Q: The target is the XisI protein from Cyanobacteriota, with this sequence: MRSLSGGDCRMERVEQYRQSIRQILMSHATFESGNSDIESQLVFDTEHDHYQLLKVGWEGLKRVYNCIIHLDIKDGKIWIQRNMTDVDIARELVEIGVPKEHIILGLHPPYKRPYTGYGVA

The starting binder is a nanobody, numbered sequentially along its chain: EVQLVESGGGLVQPGRSLTLSCAASGFPVSIGYMGWYRQAPGKQRELVAAIFARRTYYADSVKGRFTISRDNAKNSIYLQMNSLRPEDTALYYCARPDLDGNKATPVWGQGTQVTVSS

Predicted complex (target, then binder):
Amino acid sequence: MRSLSGGDCRMERVEQYRQSIRQILMSHATFESGNSDIESQLVFDTEHDHYQLLKVGWEGLKRVYNCIIHLDIKDGKIWIQRNMTDVDIARELVEIGVPKEHIILGLHPPYKRPYTGYGVA
Amino acid sequence: EVQLVESGGGLVQPGRSLTLSCAASGFPVSIGYMGWYRQAPGKQRELVAAIFARRTYYADSVKGRFTISRDNAKNSIYLQMNSLRPEDTALYYCARPDLDGNKATPVWGQGTQVTVSS
């Protein structure tokens, strides 16, 4: 790649973000798979850029149905809508090349986002 | 196109060490979830070790003996296997999940054979 128009460059960047999101969620699904009664399900809507990892199953007699991670791409930026893991997903995104200003902590209300060190949308 | 090439397998005595290598092309390993799998005769393929960003995973059967690592400059991942046992005998594969829809579809290499015997 040399010089690209702003629109073309943004499209290539968004596709890279889609790949990064899929890899992050796959790593969580794979590293945690091993309980036959609880399944890790990846739900990828690449047409509207909604990406989820769900846990579905049973723990004894208790129903397990939880969204563990929810990431979106909105206007060329990655939104962390839910993270029920002990992994800092925003930090991982930075480590693999996503600029901090392109990471929105959607799990915080808008007035708190300027103080996070990440983007504000 | 994504390609993975494993190397470094061989015949070794119990207690010895081997280093497996996986050269990747078509994507940078720095941003990929990558894993080592193995398949012993008559058994299902199992995940042995995996790496993504700063996180690593090891199956209980190899924890403490095997180490996965990544070299971004060579676009490669490695599996250092120490204190090898006959139970580690298997065909070892490097893999990258290639997600299509809601299920991972791994990209596999050809595999490299590790045989641990007296």

A: Every structure and binding effect described here is predicted by computation rather than measured.

Q: What does R54->W, in the binder's CDR2, do?

A: It is predicted to destabilize the complex. R54 lies against target E95 and forms a salt bridge with it, despite the like charge of target R91 nearby. With tryptophan, no reliable binding pose emerges. A bulky, uncharged ring may be a poor match for this charged patch.

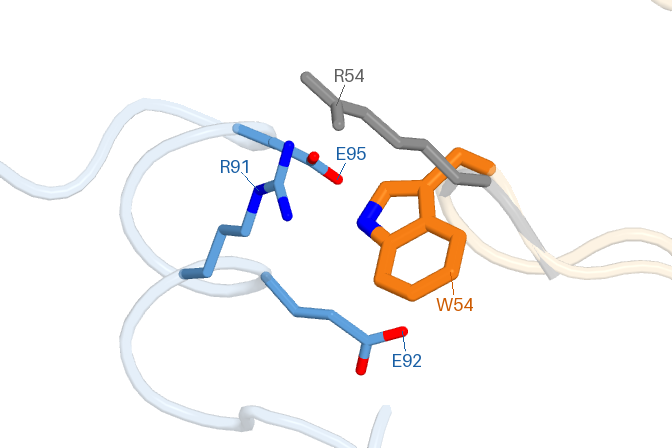
R54->W overlaid on the parent's pose near target R91, E92 and E95, with the old side chain gray, the new one orange and target residues blue. In every panel, a dashed line is a polar contact in that particular model; the text follows the consensus of the predictions, so the two can differ.

Q: How about I31->W in CDR1 together with R96->I in CDR3?

A: The predicted effect is negative. In the parent sequence, binder I31 rests on target I96, while binder R96 only grazes target Q23. The variant cannot be placed with confidence, and neither replacement can be blamed individually.

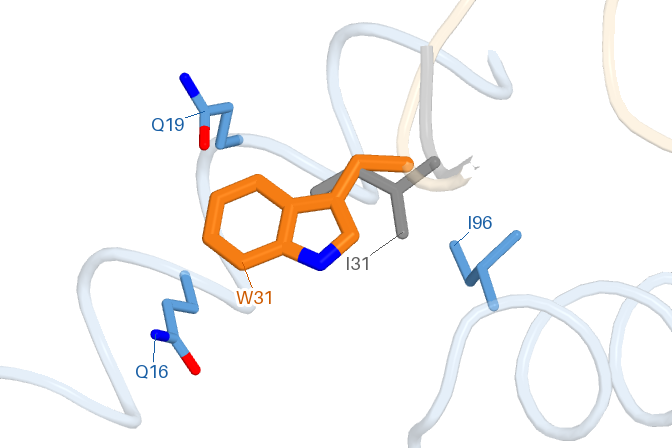
I31->W, shown with target Q16, Q19 and I96.

Q: And A53->R, in CDR2?

A: This replacement is predicted to destabilize the complex. The small alanine sits against target E92. Arginine might seem a natural partner for that glutamate, but the variant has no dependable pose. Perhaps the long, charged side chain is hard to accommodate here.

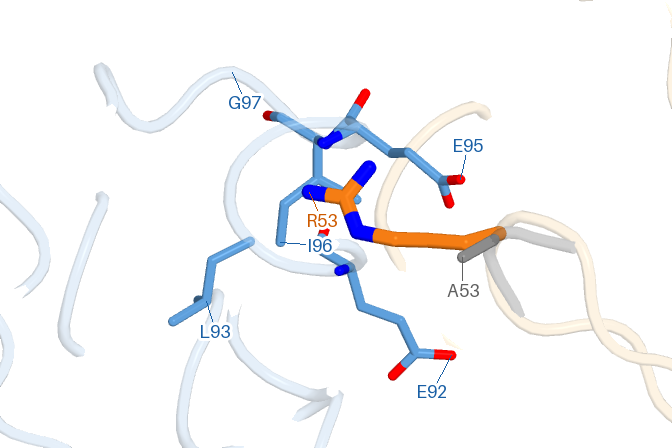
A53->R overlaid on the parent's pose, with target E92, L93, E95, I96 and G97.

Q: What happens with I31->R in CDR1 and N102->T in CDR3?

A: The predicted effect is positive, and this variant becomes the parent sequence. Where isoleucine packs against target I96, arginine lightly brushes target Q16, I96 and G97. Binder position 102 gives up a faint contact with target F44, and binder Y33 stops packing against target S27. These contacts do not explain the gain, which belongs to the pair.

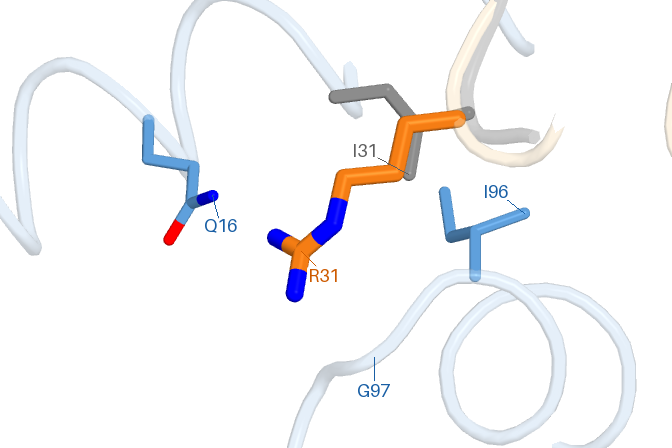
I31->R beside target Q16, I96 and G97.

Q: How does F52->H, in CDR2, compare with that parent?

A: It is predicted to destabilize the complex strongly. F52 nestles among target Q23, I24, S27, F31, E92 and I96, spanning two helical stretches. The histidine variant yields no trustworthy pose. A smaller, more polar ring probably cannot replace phenylalanine against the hydrophobic members of that group.

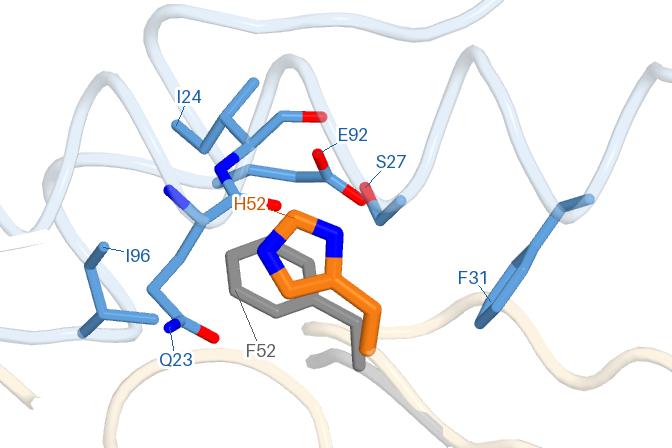
F52->H overlaid on the parent's pose among target Q23, I24, S27, F31, E92 and I96.

Q: What about G32->Y, in CDR1?

A: Tyrosine is predicted to stabilize the complex and is carried forward. Glycine hardly reaches target Q23, whereas the new ring lies against both Q19 and Q23, a turn apart on a target helix. The added packing plausibly outweighs the loss of a hydrogen bond from binder R55 to target H28.

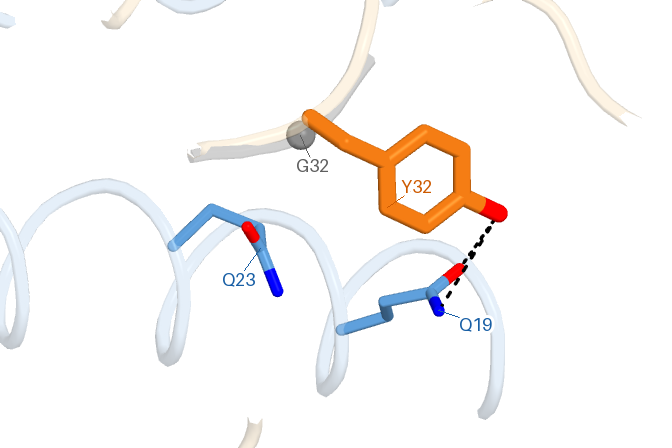
G32->Y with target Q19 and Q23.

Q: What does R31->Y do next door?

A: Its predicted effect is negative. In the current parent, R31 packs against target I96 and hydrogen-bonds to its backbone. Tyrosine contacts target I96 and G97 but lacks that bond, which may be part of the cost. Binder Y32 also loses its packing with target Q19, and binder Y33 its packing with M26 and bond to T30. New CDR3 contacts, including a salt bridge from D100 to target R22, apparently do not compensate.

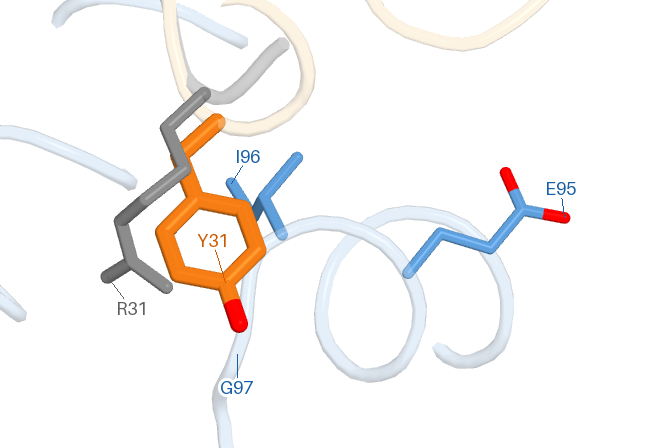
R31->Y near target E95, I96 and G97.

Q: And the CDR2 pair I51->K and Y57->N?

A: The predicted effect is strongly negative. Locally, little changes: position 51 still skims target F31, and position 57 still leans on it. Elsewhere, binder Y33 loses its packing with target M26 and its bond to T30, and binder D98 loses a salt bridge to target R22. Putting a charge at a normally inward-facing position or removing an aromatic ring could each be responsible.

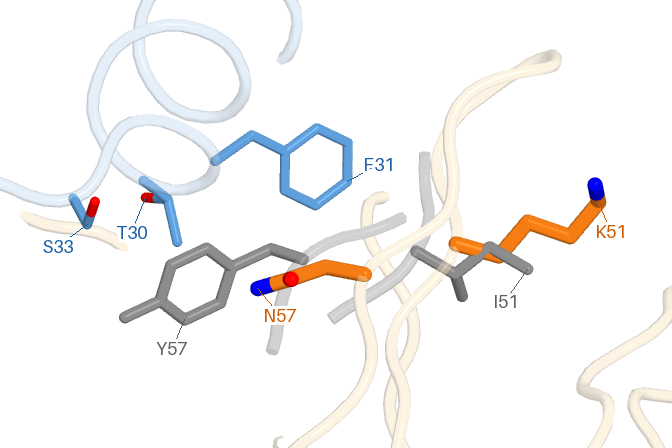
Y57->N and I51->K with target T30, F31 and S33.

Q: What comes of combining R31->L in CDR1 with A53->K in CDR2?

A: Together they are predicted to destabilize the complex greatly, and no credible pose remains. Leucine's side chain cannot reproduce arginine's hydrogen bond to the backbone of target I96. Lysine, like arginine earlier, puts a long cation where alanine meets target E92. Either or both may matter.

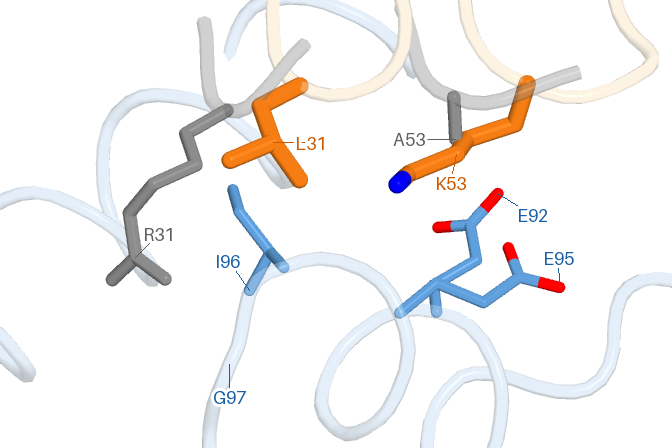
R31->L and A53->K with target E92, E95, I96 and G97.

Q: How does S30->N, in CDR1, fare?

A: The predicted effect is negative. Serine and asparagine both make only glancing contact with target I96. Binder L99 loses its packing against target F44, but the local contacts offer no clear explanation.

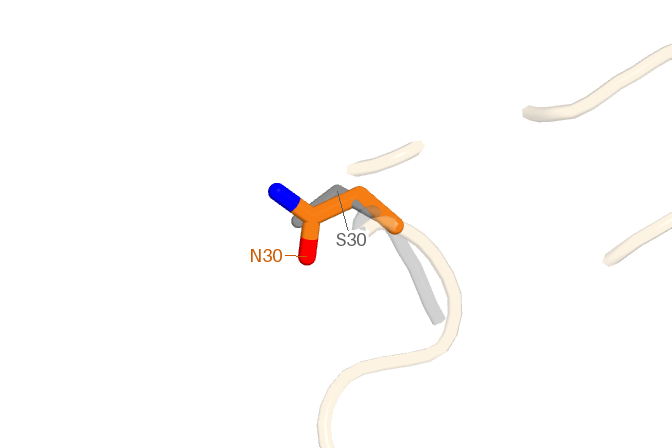
S30->N, with no target residue near enough to be drawn.

Q: What about R55->Y, in CDR2?

A: A large destabilization is predicted. R55 hydrogen-bonds to target S27, lies along H28, F31 and V87, and forms a salt bridge with E92. The tyrosine variant's placement is uncertain. Its ring cannot supply a positive charge, and it probably fits this site less well than a flexible arginine.

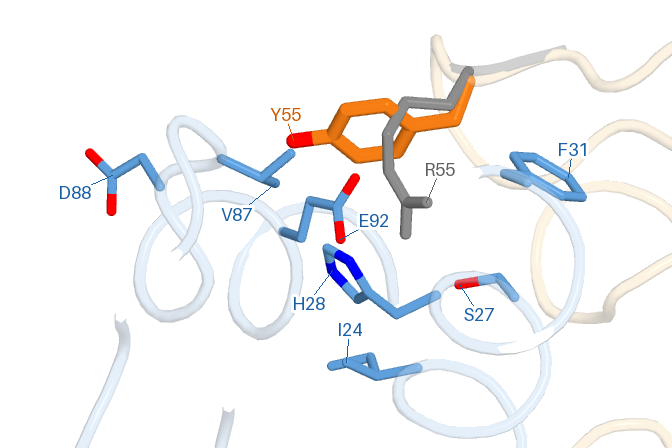
R55->Y overlaid on the parent's pose, with target residues including S27, H28, F31, V87 and E92.

Q: And Y33->V, in CDR1?

A: The predicted effect is positive, so valine enters the parent sequence. Tyrosine packs against target M26, T30 and F31 and hydrogen-bonds to T30. Valine sits against target M26 and S27 and preserves the backbone hydrogen bond to Q23, while binder D98 loses its salt bridge to target R22. A compact side chain may seat better on this helix, though the contacts alone would not suggest a gain.

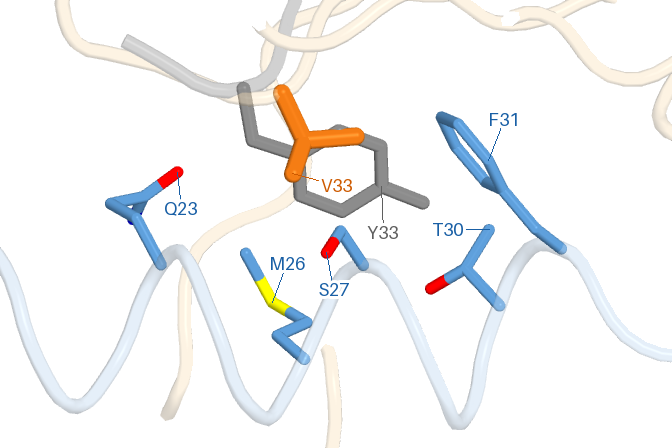
Y33->V with target Q23, M26, S27, T30 and F31.

Q: What does R54->S do in CDR2?

A: The predicted effect is essentially neutral, and the parent keeps arginine. Serine trades the salt bridge and packing with target E95 for a hydrogen bond, and binder L99 loses its packing with target F44. Relief from repulsion by target R91 may offset those losses. Given the tryptophan result, a polar partner for E95 seems more important than the charge itself.

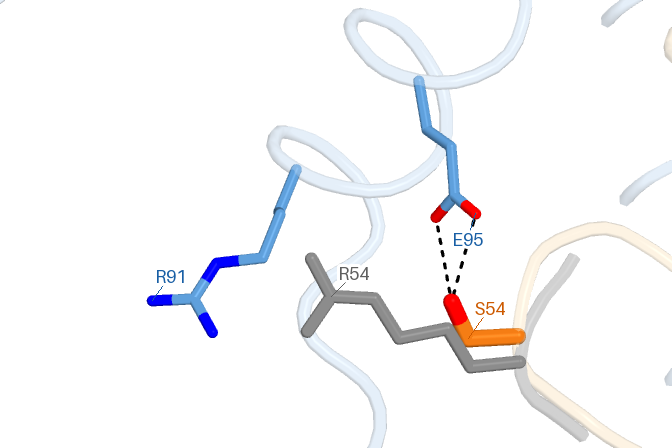
R54->S beside target R91 and E95.

Q: How about A53->Q with Y57->W, both in CDR2?

A: Predicted stability is about unchanged, and neither replacement is kept. Glutamine retains alanine's contact with target E92 and also reaches I96, which binder F52 stops packing against. Tryptophan rests on target F31, as tyrosine does. Position 53 can apparently hold more than a methyl group, although opposing effects of the two replacements could be cancelling.

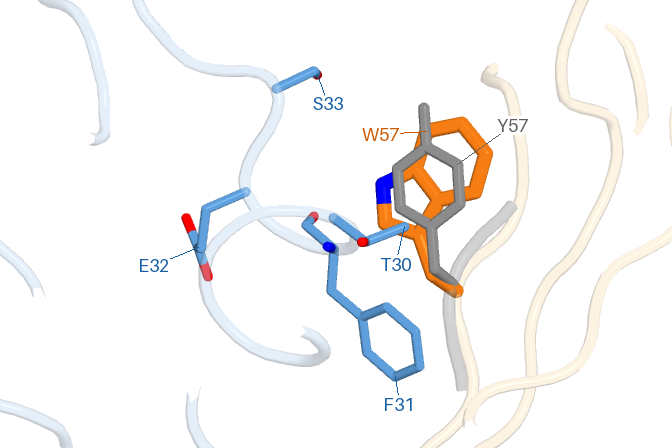
Y57->W with target T30, F31, E32 and S33.

Q: And I51->L with Y57->L, in the same loop?

A: This pair is predicted to destabilize the complex. Position 51 remains marginal to target F31. L57 keeps the packing with target F31 and adds T30, and binder R55 regains its hydrogen bond to target H28, so the contacts do not account for the decline. An aromatic ring may suit position 57 better, or isoleucine at 51 may support the loop.

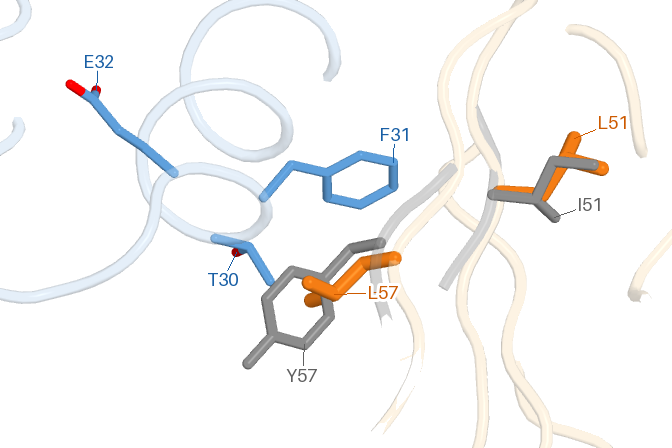
Y57->L and I51->L with target T30, F31 and E32.

Q: What happens with P97->F, in CDR3?

A: It is predicted to stabilize the complex and is kept. Phenylalanine maintains proline's packing against target M26 and adds a backbone hydrogen bond to target Q23, while binder T102 gains packing with target F44. Proline has no amide hydrogen and restricts the backbone, so replacing it may both enable that bond and let the loop settle differently.

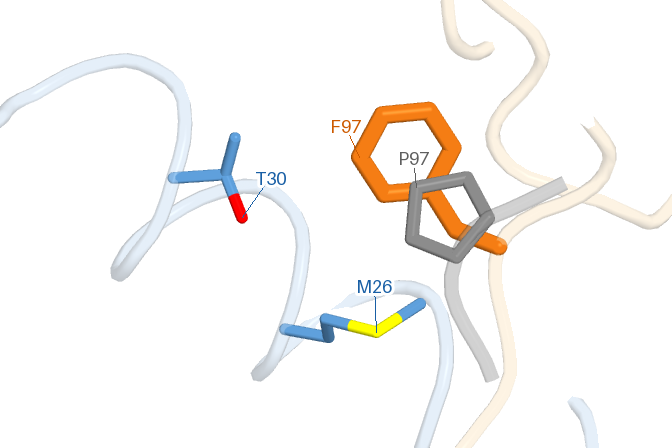
P97->F near target M26 and T30.

Q: Which variant is best overall?

A: The one carrying I31->R, G32->Y, Y33->V, P97->F and N102->T. Relative to the start, its predicted effect is strongly positive, and its interface is modelled with confidence.

Its sequence is: EVQLVESGGGLVQPGRSLTLSCAASGFPVSRYVMGWYRQAPGKQRELVAAIFARRTYYADSVKGRFTISRDNAKNSIYLQMNSLRPEDTALYYCARFDLDGTKATPVWGQGTQVTVSS

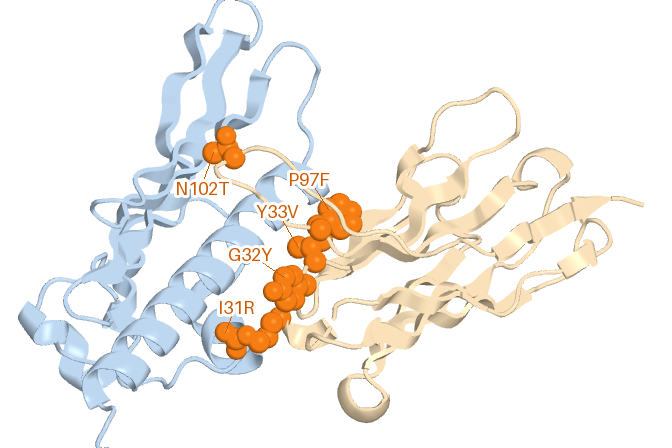
The whole final complex, with the target pale blue, the binder pale orange and side chains that differ from the start as orange spheres.

Q: What does this target want from a binder?

A: In CDR2, the predictions favor phenylalanine at 52, against target I24, F31 and I96, and arginine at 55, linking target S27 and E92. Position 54 accepts arginine or serine as a polar partner for target E95. An aromatic ring at 57 against target F31, with isoleucine at 51, also looks preferable, though that rests on paired replacements.

In CDR1 and CDR3, they favor close contact around target Q23: tyrosine packing from 32, a compact valine at 33, phenylalanine over proline at 97, and hydrogen bonds from D98 and the backbones of 33 and 97. Arginine at 31 bonds to the backbone of target I96, while binder L99 and T102 cover target F44.

The predictions argue against histidine at 52, tyrosine at 31 or 55, tryptophan at 54, asparagine at 30 and long cations at 53, even with a target glutamate close by.